The target was a DUF4160 domain-containing protein from Hyphomicrobiales.

Target sequence: MHYIHHASAGHSRMPRIATLRSGAAIYVYADDHAPPHFHVRGARSNAQIRIEDLQVMRGFVLKADLVEAIEFAVANSDLLDTKWREFNERD

Starting nanobody, numbered sequentially along the chain: EVQLVESGGGLVQPGGSLRLSCVGSGRSIGDYLMGWYRQAPGQEPEFLARIYTDGSTKYADSVKGRFTISRDLAKSTVYLQMDYLKPEDTAVYYCNALLVSTLENAWGQGTQVTVSS

Here is the predicted structure of the unmutated complex.
Amino acid sequence: MHYIHHASAGHSRMPRIATLRSGAAIYVYADDHAPPHFHVRGARSNAQIRIEDLQVMRGFVLKADLVEAIEFAVANSDLLDTKWREFNERD
Amino acid sequence: EVQLVESGGGLVQPGGSLRLSCVGSGRSIGDYLMGWYRQAPGQEPEFLARIYTDGSTKYADSVKGRFTISRDLAKSTVYLQMDYLKPEDTAVYYCNALLVSTLENAWGQGTQVTVSS
């Protein structure tokens, strides 16, 4: 769902939520599979983390990236829930 | 590493209530993200509830409105109040502690909850 801009296709339509101090980034993708999750992507990290319980669902992630990603998720749980619903749950 | 012991499970009729307790020892639970999961035979573990270090909470949709997580830091205890229990709530219930700074992830032994007439 791209309600705010109806933006053109491409990587700018993939909502980066944040960039971590380690250089890795947090994404919530549109039309992604349940259960609700976010992605941690970096040079040597590419993992999916369940929003509900912060467990790594699949992929690999460096410890430093994971610690920062979970710290972000703890501080921003409402934001992640909101972005998942906006991009993956239609009303 | 924190050690967790659950208690309070038992047999209850549909519509009934139970309060589970999880006592942490070895380290203060105040620094941990505390949570509850359950597992029925032949199924994957299911997340139920989490209480964050600032006291805020999060619930799975399946139990929202019926279950309440809380804690008493002075007693080093986390609770799960379960109301309006249904037969499908029958499972072993587990307490979990996650320390984000080290990724310590500790589990209790579980307590059986059976909801049956």
């Amino acid at each position: 769902m791209h309600y705010i801009h109806h933006a053109s296709a491409g990587h700018s339509r993939m909502p980066r939520i944040a960039t971590l101090r380690s250089g890795a980034a947090i994404y919530v993708y549109a039309d992604d599979h349940a259960p609700p999750h976010f992605h941690v992507r970096g040079a040597r990290s590419n993992a999916q983390i369940r929003i509900e319980d912060l467990q790594v669902m699949r992929g690999f992630v460096l410890k430093a990236d994971l610690v920062e990603a979970i710290e972000f998720a703890v501080a921003n749980s409402d934001l992640l829930d909101t972005k998942w619903r906006e991009f993956n749950e239609r009303d | 590493e924190v050690q967790l012991v659950e208690s309070g499970g038992g047999l209850v009729q549909p519509g009934g209530s139970l309060r589970l307790s999880c006592v942490g020892s070895g380290r203060s639970i105040g620094d941990y993200l505390m949570g509850w999961y359950r597992q029925a035979p032949g199924q994957e573990p299911e997340f139920l509830a989490r209480i964050y270090t600032d006291g805020s909470t999060k619930y799975a949709d399946s139990v929202k409105g019926r279950f309440t997580i809380s804690r008493d830091l002075a007693k080093s205890t986390v609770y799960l109040q379960m109301d309006y229990l249904k037969p499908e709530d029958t499972a072993v219930y587990y307490c979990n502690a996650l320390l984000v700074s080290t990724l310590e992830n500790a589990w209790g032994q579980g307590t059986q909850v059976t909801v049956s007439s």

All structures and binding effects described here were predicted by computation, and none was measured in the laboratory.

The first trial made the edit p.Leu103Val in the binder's CDR3, and predicted affinity rose sharply. The starting design had no reliable pose, whereas in the variant Val103 rested against Leu66 and Val67 on a target helix. A compact hydrocarbon side chain plausibly suited these nonpolar neighbours, although with no earlier pose to compare, its advantage over leucine was unexplained. This variant became the parent sequence.

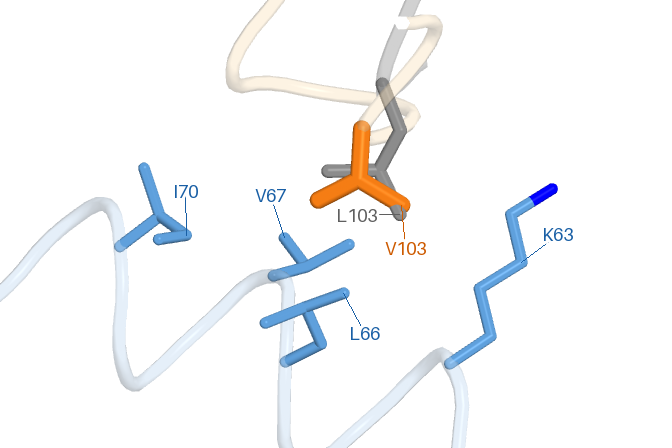
The p.Leu103Val site, with the old side chain in gray, the new one in orange and target Lys63, Leu66, Val67 and Ile70 in blue. The close-ups each come from a single predicted structure, whose polar contacts are dashed; the text goes by what most predictions agree on, which may be fewer bonds.

Trial 2 combined p.Tyr52Leu in CDR2 with p.Leu98Val in CDR3, and predicted affinity fell steeply. In the parent sequence, Tyr52 had packed against target Val74, while Leu98 had grazed target Leu54 and Ile70. Both replacements were smaller, and the variant could not be placed with confidence. Lost nonpolar contact was a possible cause, but neither edit could be singled out.

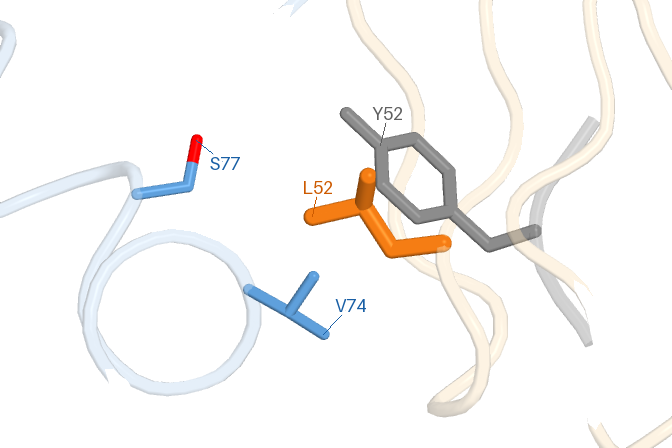
The p.Tyr52Leu edit beside target Val74 and Ser77.

With p.Lys58Tyr in CDR2 and p.Ser101Arg in CDR3, trial 3 lowered predicted affinity. Tyr58 lay against target Glu52, as lysine had. Arg101 kept serine's light touch on target Val67 and also brushed Glu71, while the binder's Arg50 gained packing with target Asp53. These contacts did not explain the decline, and the pair was dropped.

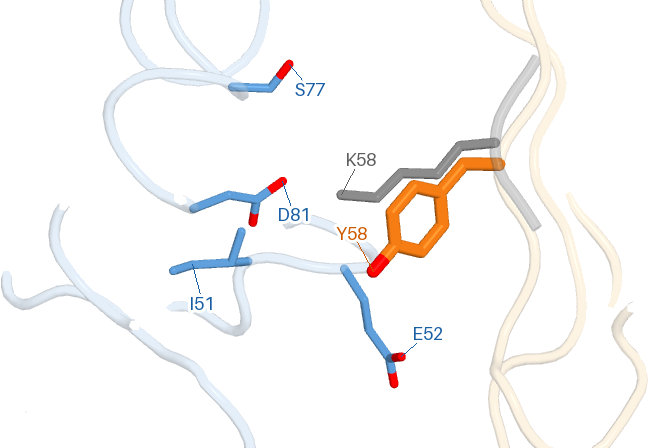
The p.Lys58Tyr edit among target Ile51, Glu52, Ser77 and Asp81.

Trial 4 tested p.Ser101Gly alone and produced a large fall in predicted affinity. Serine had only skimmed target Val67, and glycine skimmed both Val67 and Glu71, so no lost contact accounted for the result. Glycine allows the backbone more freedom, which may have unsettled CDR3.

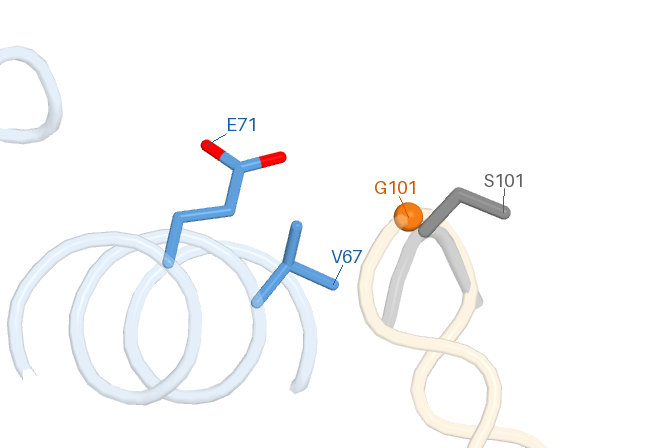
The p.Ser101Gly edit near target Val67 and Glu71.

In trial 5, the CDR3 edits p.Val100His and p.Asn105Thr sent predicted affinity far lower. The binder's Val100 had packed against target Ile70 and Glu71, and its Asn105 had hydrogen-bonded to target Gln55. No dependable pose remained. A larger, polar histidine may have fitted the helix poorly, or threonine may have failed to reach the glutamine.

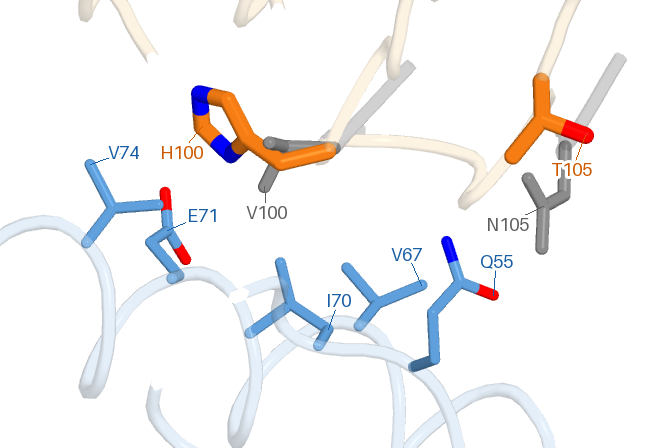
The p.Val100His and p.Asn105Thr edits with target Gln55, Val67, Ile70, Glu71 and Val74.

Trial 6 introduced p.Ser101Phe, and predicted affinity fell. Despite its size, phenylalanine made only glancing contact with target Val67 and Glu71, little more than serine's touch on Val67. The position appeared to lie at the rim of the interface, where the ring found little surface to cover. Val103 remained the only edit retained.

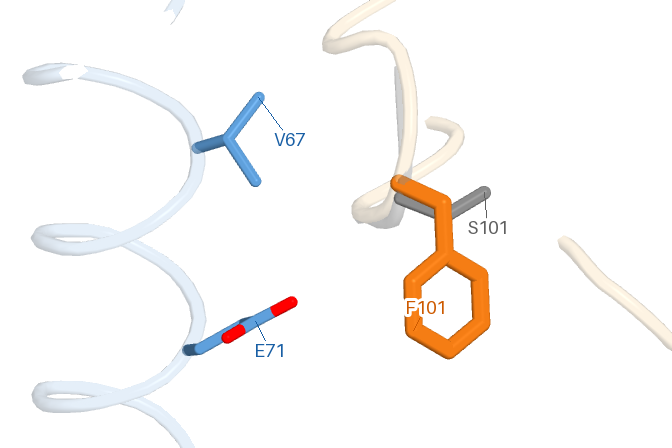
The p.Ser101Phe edit near target Val67 and Glu71.

The single edit p.Leu98His, in trial 7, caused predicted affinity to fall heavily. Leucine had sat at the edge of contact with target Leu54 and Ile70, and the histidine variant had no convincing pose. These hydrocarbon side chains offer no hydrogen-bond partners to an imidazole ring, so the added polarity was a likely cost.

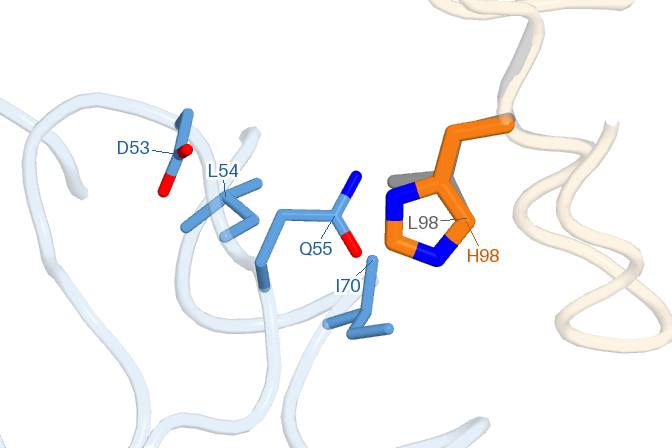
The p.Leu98His edit with target Asp53, Leu54, Gln55 and Ile70.

Trial 8 paired p.Leu33Ile in CDR1 with p.Ser101Leu, and predicted affinity again fell steeply. The binder's Leu33 had lightly touched target Leu54 and Val74, and its Ser101 target Val67. The variant's placement was uncertain. Isoleucine branches closer to the backbone than leucine and may have fitted differently, but such faint contacts gave little basis for an explanation.

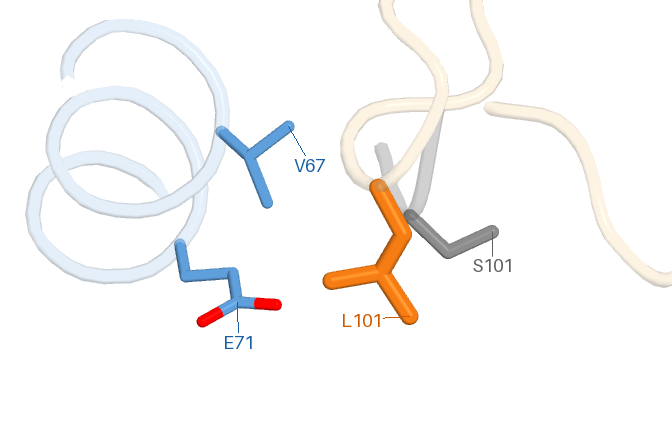
The p.Ser101Leu edit near target Val67 and Glu71, with the variant laid onto the parent's pose.

Trial 9 brought together p.Tyr52Ser and p.Lys58Tyr in CDR2, and predicted affinity rose. Ser52 kept only a trace of tyrosine's contact with target Val74. Tyr58, however, extended lysine's packing on target Glu52 to Ser77 and Asp81, and hydrogen-bonded to Asp81. The binder's Arg50 gave up a hydrogen bond to the target backbone at Asp53, bonded instead to the backbone of Ile51 and Glu52, and packed against Leu54. Hydrogen bonds from binder Tyr37 to target Asp53 and from binder Asn105 to target Gln55 were lost.

Tyr58 had not reached Asp81 in trial 3, when Tyr52 was still present, so the smaller serine may have let CDR2 settle differently. Both edits entered the parent sequence.

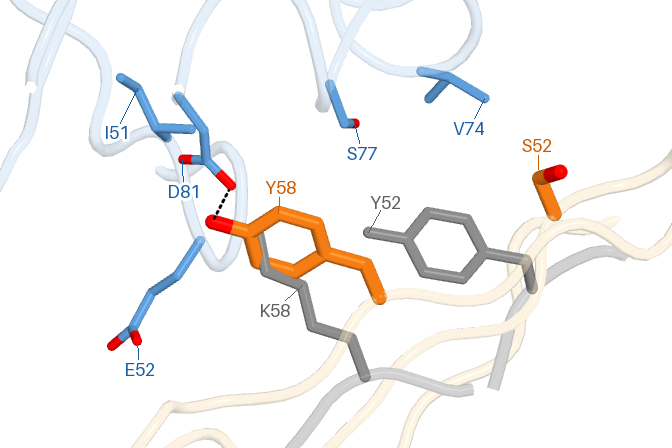
The p.Lys58Tyr and p.Tyr52Ser edits with target Ile51, Glu52, Val74, Ser77 and Asp81.

When trial 10 applied p.Tyr58Glu, predicted affinity fell a long way. The edit removed the ring that had lain against target Glu52, Ser77 and Asp81, along with the hydroxyl bonded to Asp81, and no reliable pose was found. A negative charge between these acidic target residues would probably have been repelled.

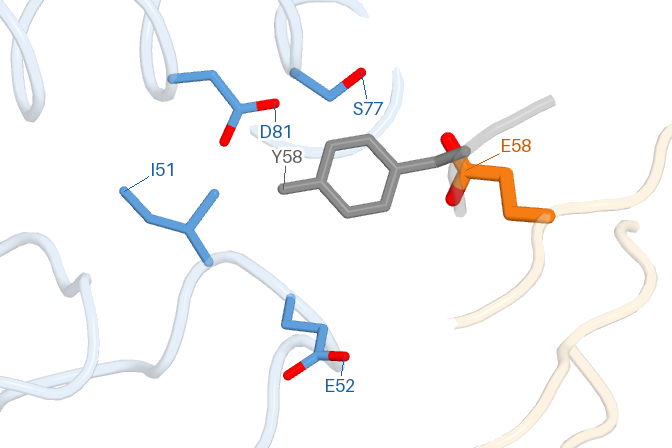
The p.Tyr58Glu edit among target Ile51, Glu52, Ser77 and Asp81.

Trial 11 made the edits p.Ser101Arg and p.Val103Lys, with a severe fall in predicted affinity. Ser101 had been marginal to the interface near target Val67, but Val103 had packed against target Leu66 and Val67. The variant could not be positioned confidently. Lysine was the more natural suspect, since it brought a charge to a nonpolar patch near target Lys63, though it was not tested alone.

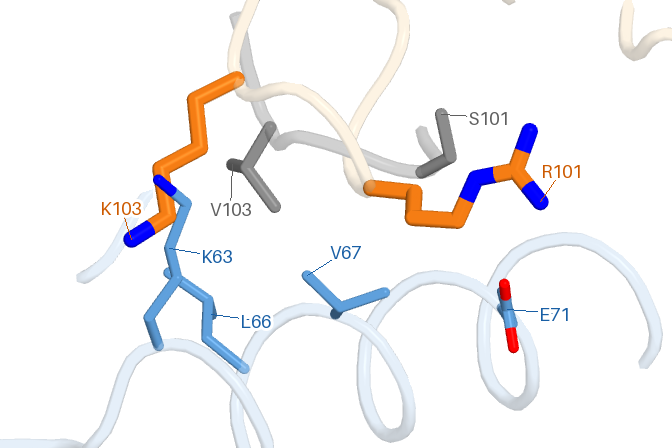
The p.Val103Lys and p.Ser101Arg edits with target Lys63, Leu66, Val67 and Glu71, shown with the variant laid onto the parent's pose.

Under p.Leu98Phe and p.Asn105Gln, the edits of trial 12, predicted affinity rose. Phe98 packed against target Ile70, which leucine had only grazed. Gln105 formed a hydrogen bond with target Gln55, where asparagine had by then kept only a faint contact. Each larger side chain seemed to close a gap while preserving the nonpolar or polar character of its position. Their shares of the gain were unknown, and both were carried forward.

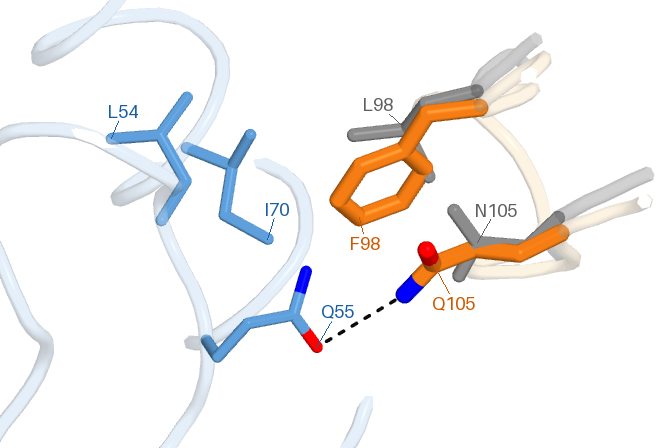
The p.Leu98Phe and p.Asn105Gln edits with target Leu54, Gln55 and Ile70.

Trial 13 tried p.Tyr58Arg with the reversion p.Gln105Asn, and predicted affinity fell. Arg58 replaced tyrosine's contacts with packing on target Ile51 and Glu52, a hydrogen bond to Ser77 and a salt bridge to Asp81. Asn105 still bonded to target Gln55. Elsewhere, binder Tyr37 regained its bond to target Asp53 and binder Val103 packed on target Ile70, but binder Arg50 lost its bonds to the target's Ile51 backbone and Ser77. The new arginine may have competed with Arg50, offsetting an attractive charge pairing. The parent sequence was kept.

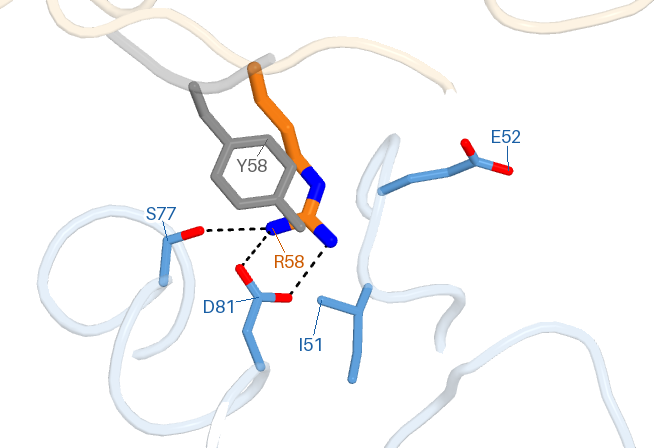
The p.Tyr58Arg edit among target Ile51, Glu52, Ser77 and Asp81.

In trial 14, p.Leu33Met and p.Ser101Leu together reduced predicted affinity. Met33 packed against target Leu54 more fully than leucine had, but no longer touched Val74. Leu101 merely brushed target Val67 and Glu71, adding little to serine's contact. The small shifts offered no clear reason for the loss.

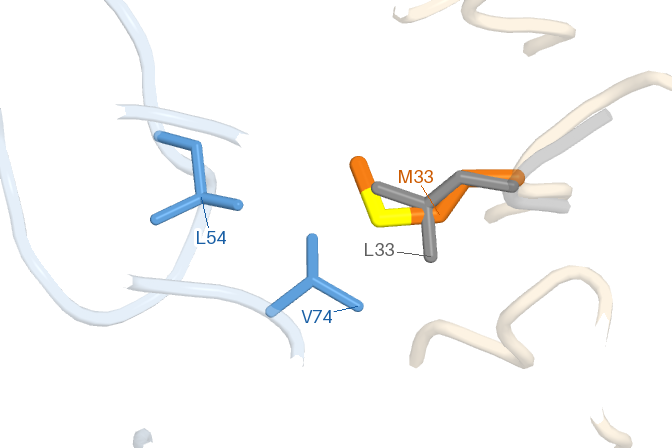
The p.Leu33Met edit beside target Leu54 and Val74.

Trial 15 joined p.Arg50Tyr in CDR2 to p.Thr102Asp in CDR3, and predicted affinity fell sharply. Arg50 had hydrogen-bonded to the target backbone at Ile51 and Glu52 and to Ser77, while packing against Leu54. The backbone of Thr102 had bonded to target Lys63. The variant lacked a trustworthy pose. Tyrosine could hardly have reproduced arginine's spread of hydrogen-bond donors, although the aspartate may also have contributed.

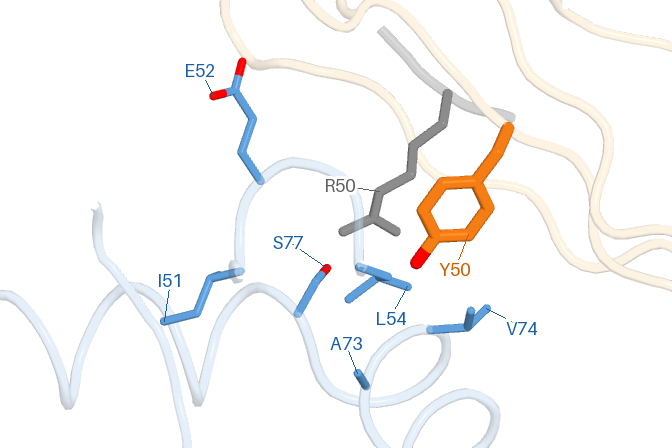
The p.Arg50Tyr edit with target Ile51, Glu52, Leu54, Val74 and Ser77.

The edits of trial 16 were p.Arg50Asn and p.Tyr58Trp, and the fall in predicted affinity was large. They altered both CDR2 residues that gripped the region around target Glu52 and Ser77, and left no confident placement. Asparagine was probably too short for Arg50's bonds, and tryptophan lacked the hydroxyl that had engaged target Asp81.

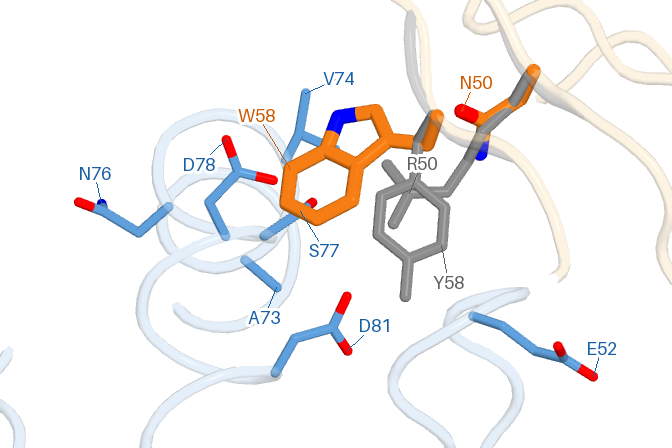
The p.Tyr58Trp and p.Arg50Asn edits near target Glu52, Val74, Ser77 and Asp81, with the variant laid onto the parent's pose.

Trial 17 combined p.Ser101Arg with p.Val103Leu, and predicted affinity rose. Valine had by this stage packed only against target Leu66, whereas leucine spanned Lys63, Leu66 and Val67. Arg101, like serine, scarcely touched target Val67. The gain came despite the loss of hydrogen bonds from the binder's Thr102 backbone to target Lys63 and from its Gln105 to target Gln55.

Broader packing by leucine was a plausible explanation, though the edit was not isolated. Leucine was also the residue replaced in trial 1, which suggested that the preferred size here depended on the rest of the binder. This variant became the parent sequence.

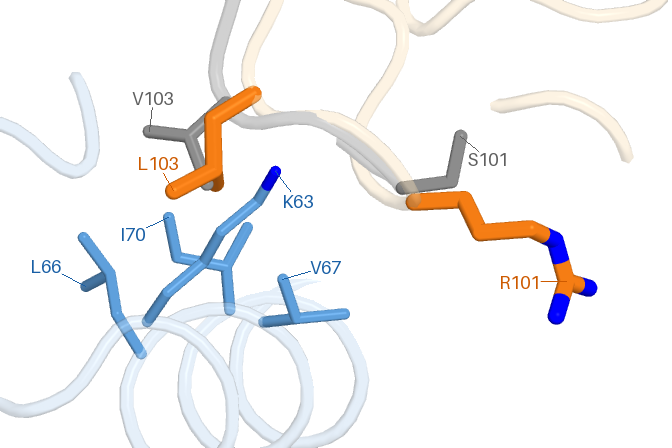
The p.Val103Leu and p.Ser101Arg edits with target Lys63, Leu66, Val67 and Ile70.

With p.Phe98Met and p.Leu103Phe in trial 18, predicted affinity fell far. Met98 only grazed target Ile70, against which the ring had packed. Phe103 kept contact with target Leu66 and Val67 but exchanged Lys63 for Ile70. Both positions remained hydrophobic, which suggested that shape mattered as well at one or both.

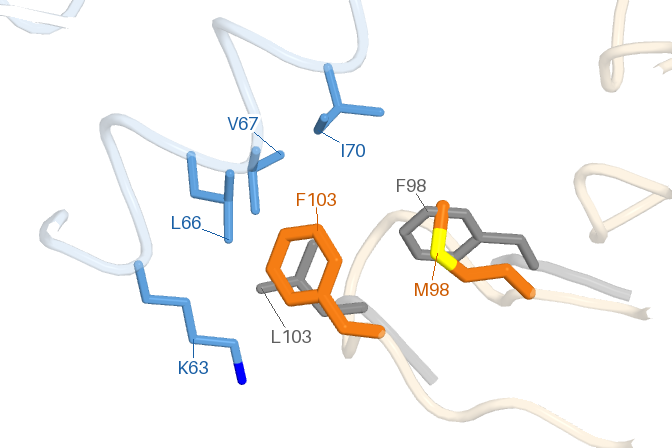
The p.Leu103Phe and p.Phe98Met edits with target Lys63, Leu66, Val67 and Ile70.

Trial 19 made p.Arg50Asn on its own, and predicted affinity fell drastically. Arginine had bonded to the target's Ile51 and Glu52 backbone and to Ser77, and had lain against Leu54. With asparagine, the pose was no longer credible. This isolated edit supported the inference that position 50 needed arginine's reach and hydrogen-bond donors, and that its replacement could have sufficed for the losses in trials 15 and 16.

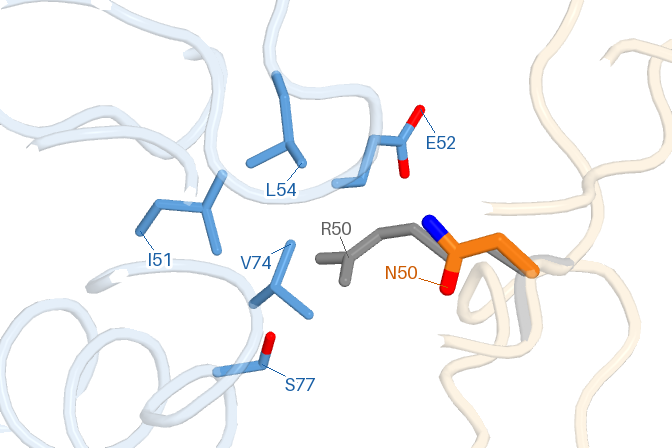
The p.Arg50Asn edit with target Ile51, Glu52, Leu54, Val74 and Ser77, shown with the variant laid onto the parent's pose.

The best design overall came from trial 17. It carried p.Tyr52Ser, p.Lys58Tyr, p.Leu98Phe, p.Ser101Arg and p.Asn105Gln, with position 103 restored to leucine. Its interface was confidently modelled, and its predicted affinity was far above that of the starting design.

Final sequence: EVQLVESGGGLVQPGGSLRLSCVGSGRSIGDYLMGWYRQAPGQEPEFLARISTDGSTYYADSVKGRFTISRDLAKSTVYLQMDYLKPEDTAVYYCNAFLVRTLEQAWGQGTQVTVSS

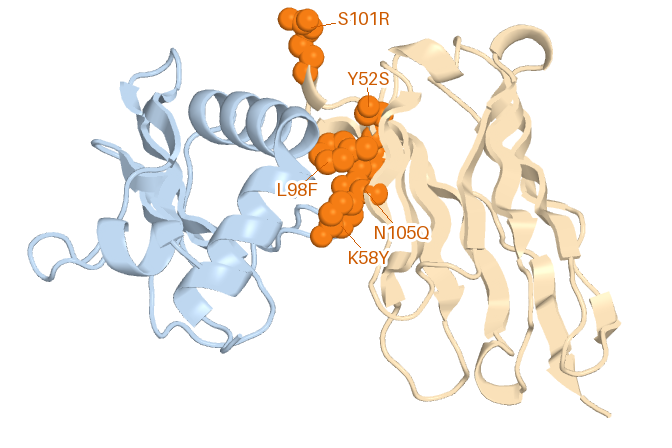
The whole final complex, with the target in pale blue, the binder in pale orange and the side chains that differ from the start as orange spheres.

The predictions favored a binder that engaged both a polar and a nonpolar region of this target. On the polar side, binder Arg50 supplied a long hydrogen-bond donor for the target's Ile51 and Glu52 backbone and Ser77. Binder Tyr58, accompanied by a small serine at 52, supplied a ring against target Glu52 and Ser77 and a hydroxyl for Asp81. In the binder's framework, Tyr37 packed against target Asp53, and Phe47 against Glu52 and Asp53, though neither was varied.

On the nonpolar side, the predictions favored phenylalanine at binder position 98 and valine at 100 against target Ile70, and a branched aliphatic residue at 103, ultimately leucine, against target Lys63, Leu66 and Val67. The hydrogen bond to target Gln55 appeared dispensable. The clearest changes to avoid were shortening Arg50, placing an acid at 58, putting polar histidine at 98, and using glycine or phenylalanine at 101. Paired edits also cautioned against histidine at 100, lysine or phenylalanine at 103, and a second arginine at 58, even one that formed a salt bridge.